# Substitutions in an antibody Fv against an ABM domain-containing protein

Target, an ABM domain-containing protein: MVVLQIEHKVQNFDSWKKAFENDPIDRKKSGVRSYRIYRPGDDPNYVIIDLEFENLETAQNALSALRNLWTKVEGTVMFNPQIRILDLVETKVY

Starting Fv, with heavy chain (HC) and light chain (LC) each numbered sequentially: VH: QVQLQESGPGLVKPSQTLSLTCSFSGFSVSTIGYRLGWIRQPSGKGLEWLAHISSYDTTKYNPSLKSRLTISKDTSKNQVSLKITSVTAADTAVYFCAREDKAQMGFDSWGQGTLVTVSS VL: DIQMTQSTSSLSASVGDRVTITCRASQSIGKTGNWYQQKPGKAVKLLIYWLLFLESGVPSRFSGSGSGTDYTLTISSLQQEDFATYFCQQTYDYPYTFGQGTKLEIK

Here is the predicted structure of the unmutated complex.
């Protein structure tokens, strides 16, 4: 289980959310199994997105698609995306 | 290099069904990240978006045409089609097919359009 | 439905002029708007998407700007091939809607 974590500023969250919902990379076809969107409580024009994938290869392919997308949209809806690829080590529910 | 070509009947009588086909070259209609759509331009009026269909066959229609519209895709022929039922003179227009890039949320390729006249 | 209004139906200008075409949305569309160029007998051309970005192959004399509900297309130095009709469009909500167009004519 691999998570591609993306974070960046947005100019307007609602506009960014519309772009995200439009699903330009076709997330399901690209191997995204689930996602979570976070907004820091102290910065409402910033987003953190976790995209869950089965394996590293699928996450890297999706990252390539995302980098191509960002060449088309950076500078208006979103700015300076930062990326990490994470291994999910543990989940605990109490 | 993407080319879109509309094909239609030219003349249709009122109450009949208008059928339009768009043929693609240099692009597969099943390509992810795009939608394929129809836009019309009535004489003396602006552009009116009618419908689009995604690579997963998800459809959206302009509600002003009250479900008279059906959009469909034929991957074996590399074509997209539009049907408009129960046509009237108000459906007289130039009809365009166009490709929508989902990242841009804009129509980046258009056909040249085909005139359809509804004559009583 | 979101209405897109281009209050000017035609403009006259000369080669070399700076031209601004305006569009107003009936509500905020965020950044999800486009500009198109239409010439008789030619396919419609996407010029600007996300209100600001030039489509590939569009000359740099074209630019977009806007905020709130007011959006503009600017041609910094008009060329002979720029005489056409220009449409704005929103893709914020369904149905997608276009402005009525502004025809740019030679003076």
């Amino acid at each position: 289980m691999v998570v591609l974590q993306i974070e960046h500023k947005v100019q307007n969250f609602d506009s960014w959310k519309k772009a995200f919902e439009n699903d330009p990379i076709d997330r399901k076809k690209s191997g995204v199994r689930s996602y979570r969107i976070y907004r820091p409580g102290d910065d409402p024009n910033y987003v953190i997105i976790d995209l869950e994938f089965e394996n590293l290869e699928t996450a890297q392919n999706a990252l390539s698609a995302l980098r191509n997308l960002w060449t088309k949209v950076e500078g208006t809806v979103m700015f300076n995306p930062q990326i990490r690829i994470l291994d999910l080590v543990e989940t605990k529910v109490y | 290099q993407v080319q879109l070509q509309e094909s239609g009947p030219g003349l249709v009588k009122p109450s009949q069904t208008l059928s339009l086909t768009c043929s693609f070259s240099g692009f597969s209609v099943s390509t992810i990240g795009y939608r394929l759509g129809w836009i019309r331009q009535p004489s003396g009026k602006g552009l009116e978006w009618l419908a689009h269909i995604s690579s997963y066959d998800t459809t959206k229609y302009n509600p002003s045409l009250k479900s008279r519209l059906t959009i469909s895709k034929d991957t074996s022929k590399n074509q997209v089609s539009l049907k408009i039922t129960s046509v009237t003179a108000a459906d007289t227009a130039v009809y365009f097919c166009a490709r929508e890039d989902k990242a841009q949320m804009g129509f980046d390729s258009w056909g040249q359009g085909t005139l359809v006249t509804v004559s009583s | 439905d979101i209405q897109m209004t281009q209050s000017t139906s035609s403009l006259s200008a000369s080669v070399g002029d700076r031209v601004t075409i305006t569009c107003r949305a009936s509500q905020s569309i965020g950044k999800t708007g486009n500009w198109y160029q239409q010439k008789p007998g030619k396919a419609v051309k996407l010029l600007i998407y996300w209100l600001l970005f030039l489509e590939s192959g569009v000359p740099s004399r074209f630019s977009g700007s806007g905020s709130g509900t007011d959006y503009t297309l600017t041609i910094s130095s008009l060329q002979q091939e720029d005489f056409a009709t220009y449409f704005c469009q929103q893709t914020y909500d369904y149905p997608y809607t276009f402005g009525q167009g502004t025809k740019l004519e030679i003076k």

All structures and outcomes below were predicted by computation, and none was measured in an experiment.

## HC CDR3 and the LC framework

Step 1 made HC D101M in CDR3 of the starting design. That design could not be placed reliably on the target, so the partners of the aspartate were unknown. Computed binding went down. The methionine variant had no dependable placement either, leaving no contacts to explain the difference, and the start remained the working design.

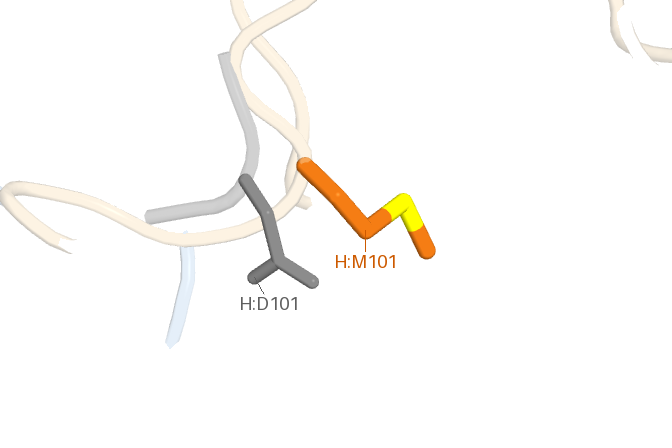
HC D101M, with the old binder overlaid on the new pose, the old side chain gray and the new one orange; target residues, blue in close-ups, are too distant to appear here. The close-ups each come from a single predicted structure, whose polar contacts are dashed; a bond that most other predictions lack is treated as absent in the text.

Step 2 tried LC Y49L at a framework tyrosine whose contacts were likewise undefined. The variant underperformed in silico. Its position on the target was still uncertain, so the cost of trading an aromatic ring for leucine could not be traced to any interaction. Tyrosine stayed.

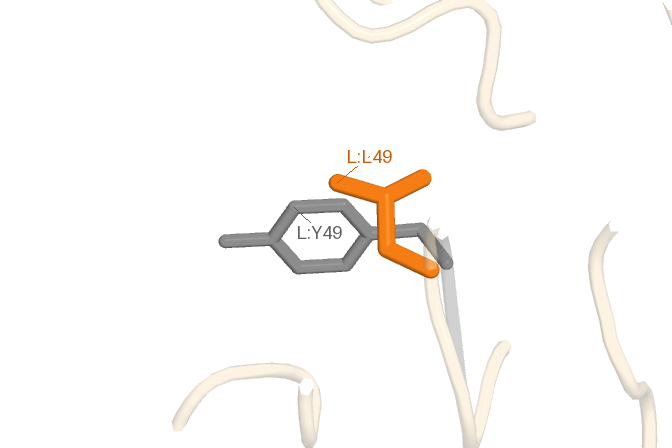
LC Y49L, with the old binder overlaid on the new pose and no target residue near enough to draw.

## The LC loops

Step 3 introduced LC T32F in CDR1, replacing a small polar residue with no assignable partners. Predicted binding was far stronger, and the complex now adopted a well-defined arrangement. The phenylalanine lay against target Ser15, Lys18 and Ala19, along one face of a helix. A broad nonpolar ring probably covered the small side chains and the lysine's hydrocarbon stem more fully than threonine could. This variant became the working design.

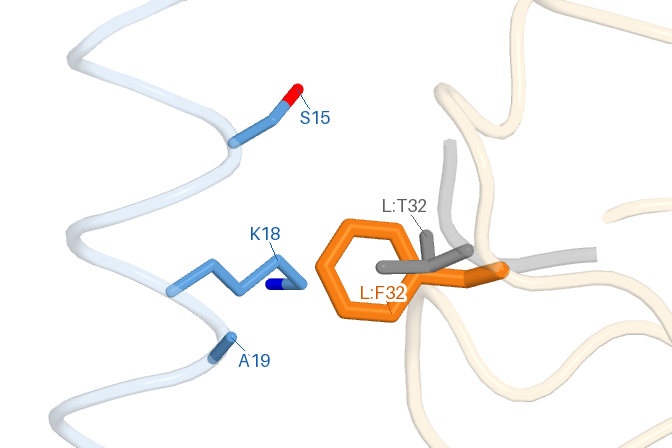
LC T32F beside target Ser15, Lys18 and Ala19.

Step 4 made LC F53Y in CDR2, where the phenylalanine rested along target Lys72, Val73, Glu74, Gly75 and Thr76. Computed binding went down sharply, and the model no longer settled on a binding mode. The added hydroxyl may have lacked room or a partner at the tip of the rigid ring, though no contacts were available to confirm this. The substitution was dropped.

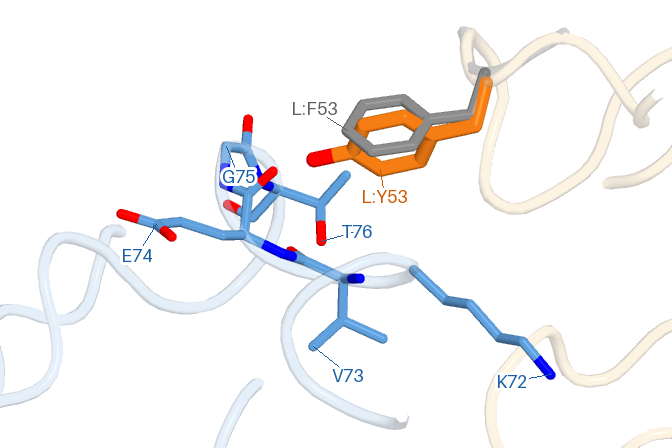
LC F53Y overlaid on the earlier pose, with target residues Lys72 through Thr76.

In step 5, LC D93S replaced a CDR3 aspartate that formed a salt bridge with target Lys18. The change was computed to be strongly unfavorable, and the Fv's placement became unreliable. Serine is shorter and uncharged, which suggested that pairing with the lysine's positive charge helped hold the LC on this helix. The aspartate was retained.

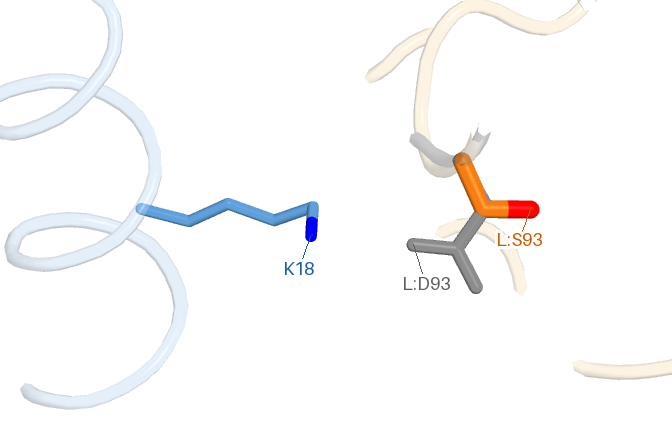
LC D93S overlaid on the earlier pose, with target Lys18.

## The CDR2 loops

Step 6 tested HC Y56H. The tyrosine lay against target Asp26, Lys28 and Lys29 and hydrogen bonded to their backbone. Histidine came out behind in the prediction and was not kept. It hydrogen bonded to target Asp26 and still touched that residue and Lys29, but the backbone bonds and the Lys28 contact were gone. Farther away, LC Phe53 lost target Val73, and LC Asp93 lost its salt bridge to target Lys18. The smaller ring probably could not span the same site, allowing the Fv to shift.

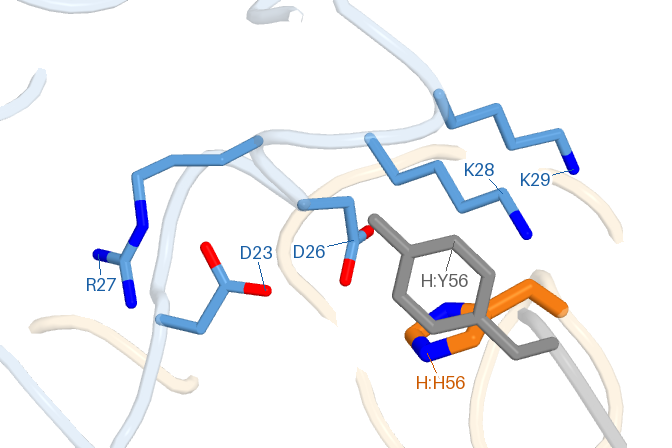
HC Y56H with target Asp23, Asp26, Arg27, Lys28 and Lys29.

Step 7 made LC W50L at a tryptophan that covered target Val73, Thr76 and Val77. Predicted binding was much weaker, with no trustworthy arrangement of the complex. Leucine is also hydrophobic, so this largely nonpolar patch, where a helix runs into a loop, seemed to need the breadth of the indole ring. The working design kept tryptophan.

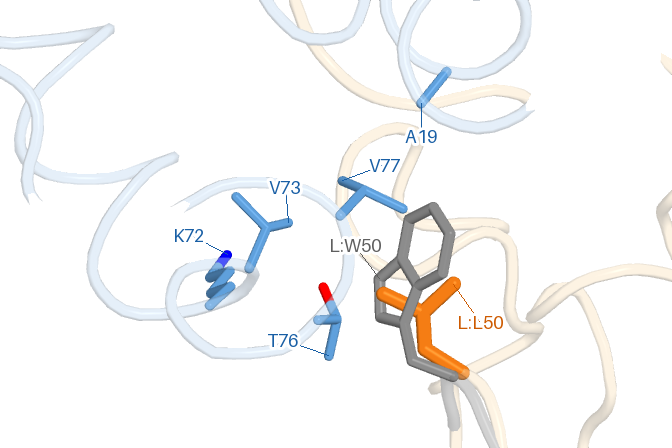
LC W50L overlaid on the earlier pose, with target Ala19, Lys72, Val73, Thr76 and Val77.

## The HC loops and LC CDR1

Step 8 introduced HC K102G in CDR3. The lysine's main chain hydrogen bonded to target Asn22, while its side chain bonded to the backbone of target Asn22 and Asp23, ran along Pro24 and formed a salt bridge with Asp26. The variant underperformed heavily in silico and could not be positioned with confidence. Removing the side chain presumably forfeited its interactions, and glycine may also have loosened the loop. Lysine stayed.

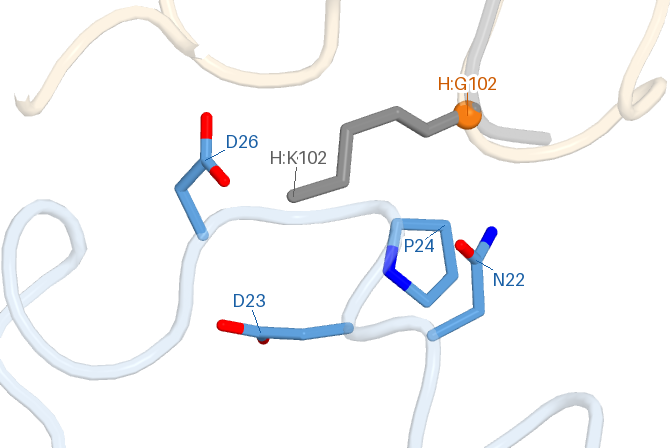
HC K102G overlaid on the earlier pose, with target Asn22, Asp23, Pro24 and Asp26.

Step 9 made LC K31Y in CDR1, where the lysine only grazed target Gln11. Computed binding went up by a wide margin. Tyrosine settled against target Gln11 and Thr76, which belong to separate loops. Its flat ring likely gave them a firmer surface than the flexible lysine had. The substitution joined LC T32F in the working design.

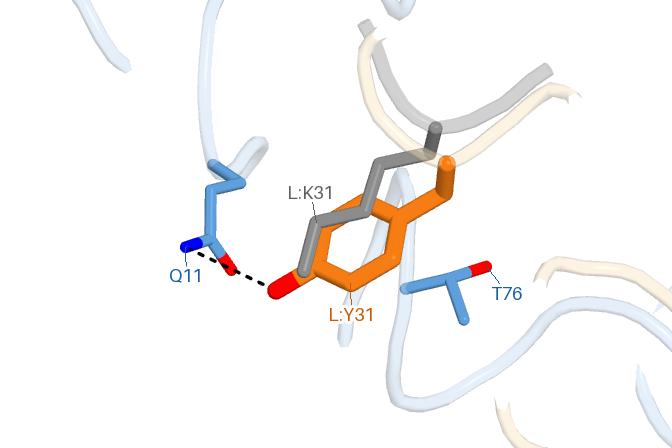
LC K31Y with target Gln11 and Thr76.

Step 10 tried HC K102Y, at the lysine that still engaged target Asn22, Asp23, Pro24 and Asp26. This variant came out far behind in the prediction and was set aside. No clear binding mode emerged. A bulky neutral ring probably could not replace a slender, positively charged side chain among backbone carbonyls and an aspartate.

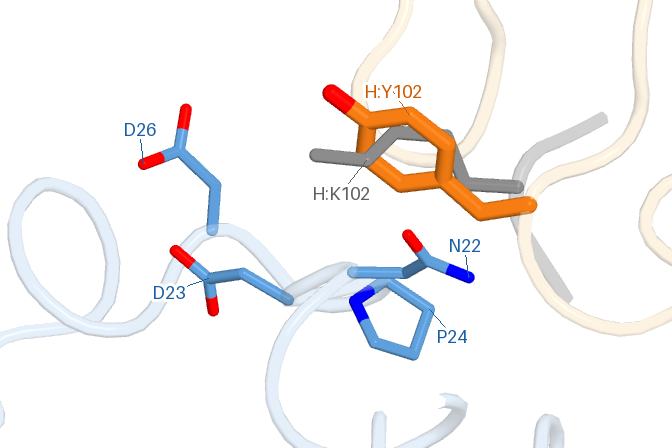
HC K102Y with target Asn22, Asp23, Pro24 and Asp26.

In step 11, HC S55L replaced a CDR2 serine that hydrogen bonded to target Asp26 and, through its own backbone, to target Lys29. Predicted binding was about the same. Leucine made no persistent contact, and neighboring HC Tyr56 lost its bonds to the backbone of target Asp26 and Lys28, along with its packing against Lys28. The contacts did not explain why these losses cost so little. Serine was retained.

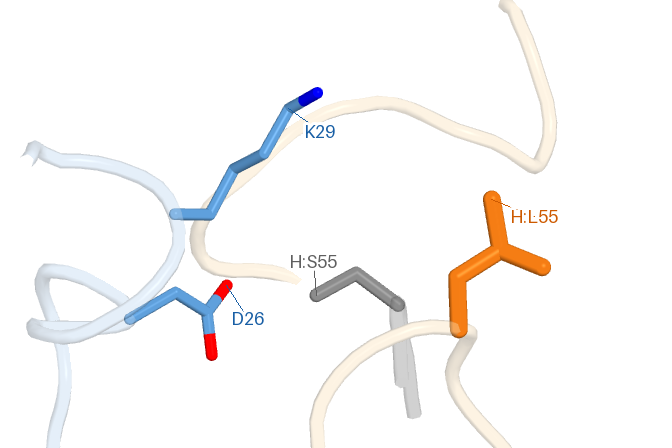
HC S55L beside target Asp26 and Lys29.

Step 12 made HC K102N, putting an amide in place of the lysine that reached target Asn22, Asp23, Pro24 and Asp26. The substitution was computed to be highly unfavorable and was discarded. Asparagine preserved the main-chain bond to target Asn22 and the contact with Pro24, but neither the bonds to the target backbone nor the salt bridge. Polarity alone appeared insufficient without lysine's length and charge.

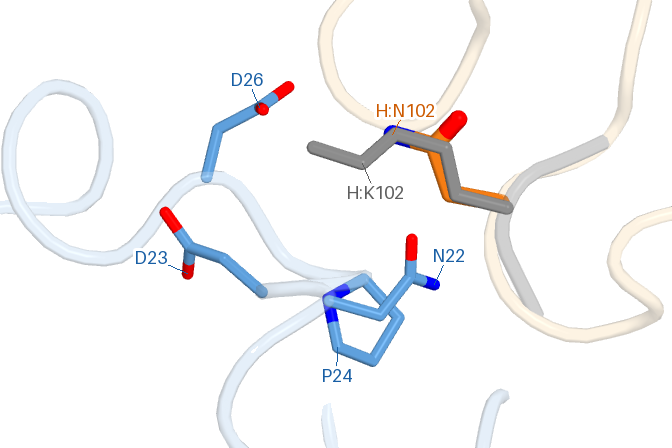
HC K102N with target Asn22, Asp23, Pro24 and Asp26.

## Around target Lys72 and Asp26

Step 13 tested LC F53K. In the working design, the phenylalanine touched target Lys72, Val73, Gly75 and Thr76. Lysine outperformed it in silico. The new side chain stayed against target Lys72 and Thr76 and hydrogen bonded to the backbone of target Thr71 and Glu74. In addition, HC Ala103 now met target Leu69, and LC Leu52 met target Thr76. Carbonyls at the end of a helix often lack partners, and a flexible amine could plausibly reach them where the rigid tyrosine of step 4 could not. LC F53K was carried forward.

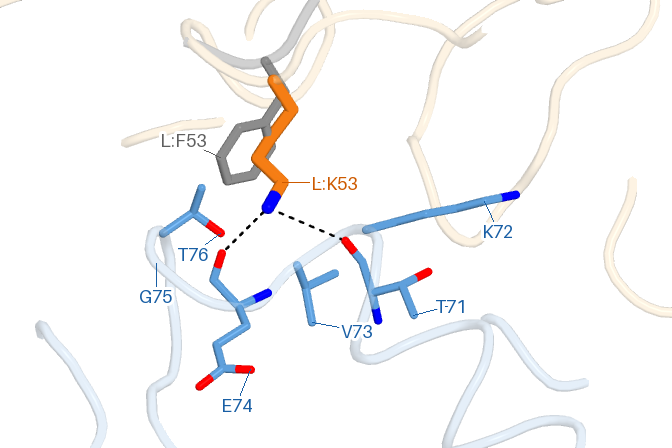
LC F53K with target residues Thr71 through Thr76.

Step 14 made HC S55T at the serine bonded to target Asp26 and Lys29. Computed binding was essentially unchanged. Threonine preserved those hydrogen bonds and also leaned on target Lys29. Since leucine had been tolerated too, side-chain identity seemed to matter little here, and the working design kept serine.

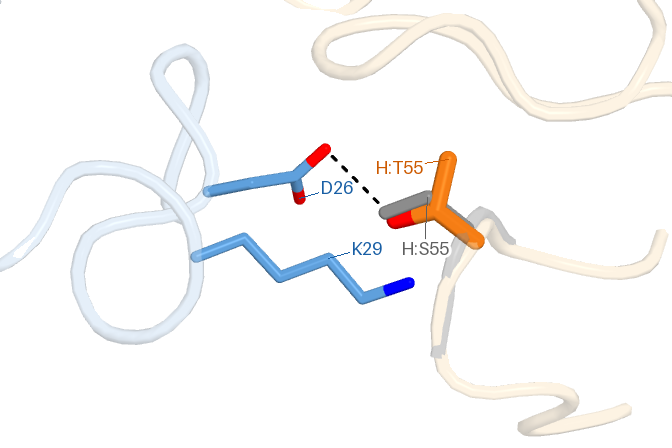
HC S55T beside target Asp26 and Lys29.

Step 15 introduced HC K102S, shortening the residue that paired with target Asp26 and contacted Asn22, Asp23 and Pro24. Predicted binding was far weaker. Like asparagine, serine held only the main-chain bond to target Asn22 and the Pro24 contact. HC Ile32 also lost its packing against target Asp26, and HC Gly33 and Tyr56 lost their hydrogen bonds to it. The lysine, which was retained, may therefore have helped position that aspartate for the other HC loops.

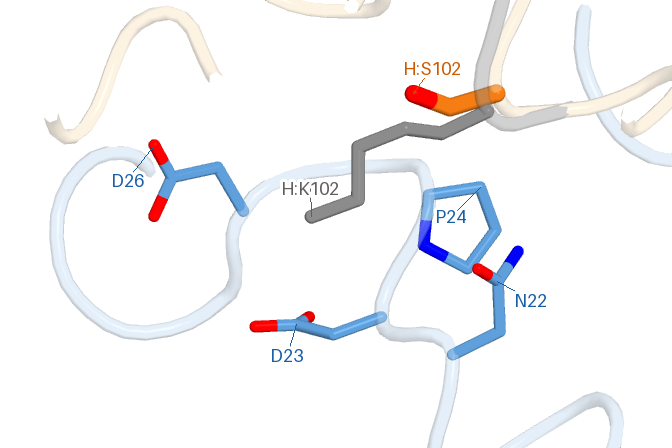
HC K102S with target Asn22, Asp23, Pro24 and Asp26.

In step 16, LC Y49R replaced the framework tyrosine, which in the working design rested against target Lys72. Computed binding went down steeply, and the substitution was dropped. Arginine hydrogen bonded to the backbone of target Lys72, and new bonds linked HC Tyr56 to the backbone of target Arg27 and LC Tyr31 to target Gln11. However, packing was lost between HC Ala103 and target Leu69, LC Leu52 and target Thr76, and LC Lys53 and target Lys72. The added hydrogen bonds apparently did not offset the looser fit, and another positive charge near these lysines may have added to the cost.

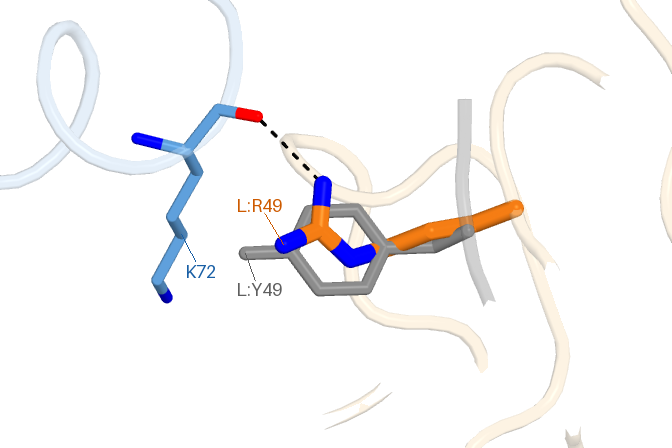
LC Y49R beside target Lys72.

Step 17 tried LC W50F at the tryptophan spanning target Val73, Thr76 and Val77. The smaller aromatic came out far behind in the prediction and was not adopted. Phenylalanine still touched target Val73 and Thr76 but no longer reached Val77. Together with the leucine result, this suggested that the position depended on covering the whole patch.

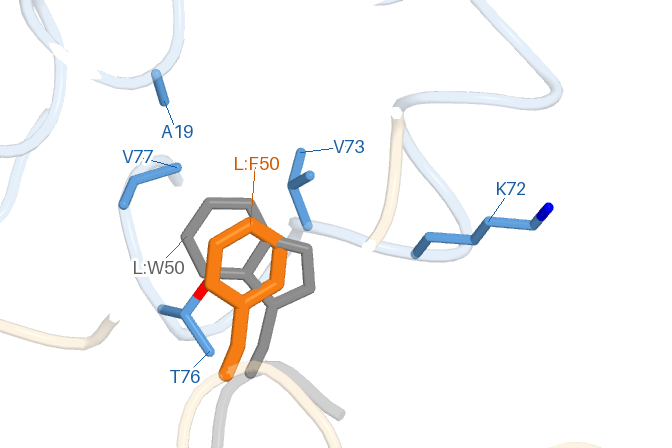
LC W50F with target Ala19, Lys72, Val73, Thr76 and Val77.

## The whole interface

The best design overall was that of step 13, carrying LC K31Y + T32F + F53K. Its predicted binding was far stronger than that of the start, and its interface was modelled with confidence.

Its sequence: VH: QVQLQESGPGLVKPSQTLSLTCSFSGFSVSTIGYRLGWIRQPSGKGLEWLAHISSYDTTKYNPSLKSRLTISKDTSKNQVSLKITSVTAADTAVYFCAREDKAQMGFDSWGQGTLVTVSS VL: DIQMTQSTSSLSASVGDRVTITCRASQSIGYFGNWYQQKPGKAVKLLIYWLLKLESGVPSRFSGSGSGTDYTLTISSLQQEDFATYFCQQTYDYPYTFGQGTKLEIK

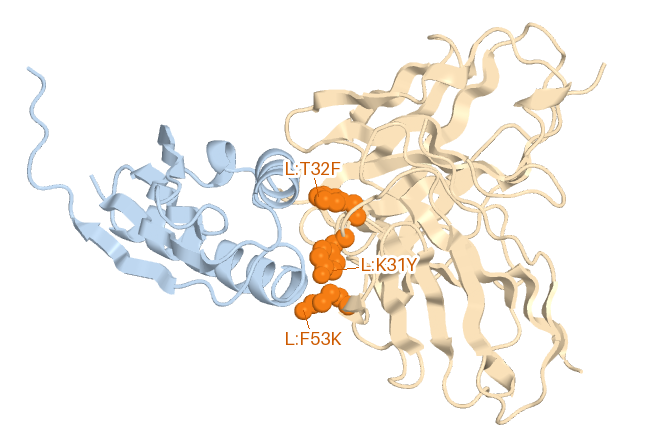
The whole final complex, with the target pale blue, the binder pale orange and the side chains that differ from the start as orange spheres.

On the LC, the predictions favored aromatic rings in CDR1: Phe32 on the target helix bearing Ser15, Lys18 and Ala19, and Tyr31 against target Gln11, Thr76 and, in the final model, Val77. They also favored a negative charge at LC position 93, opposite target Lys18. Around the target stretch from Thr71 to Val77, the preferred residues were LC Trp50 for broad nonpolar coverage, LC Tyr49 for a ring against target Lys72, and LC Lys53 as a flexible donor to the backbone.

On the HC, the predictions favored the long, positively charged Lys102 for the target segment from Asn22 to Asp26, and Tyr56 for the backbone just beyond it. HC Asp101 formed a salt bridge with target Lys72 in the final model, although its only replacement was tested before any binding mode was clear. HC position 55 accepted serine, threonine or leucine about equally.

The changes to avoid, by these predictions, were shrinking LC Trp50 or HC Tyr56, removing the charge of HC Lys102, HC Asp101 or LC Asp93, replacing LC Tyr49 with leucine or arginine, and placing tyrosine at LC position 53.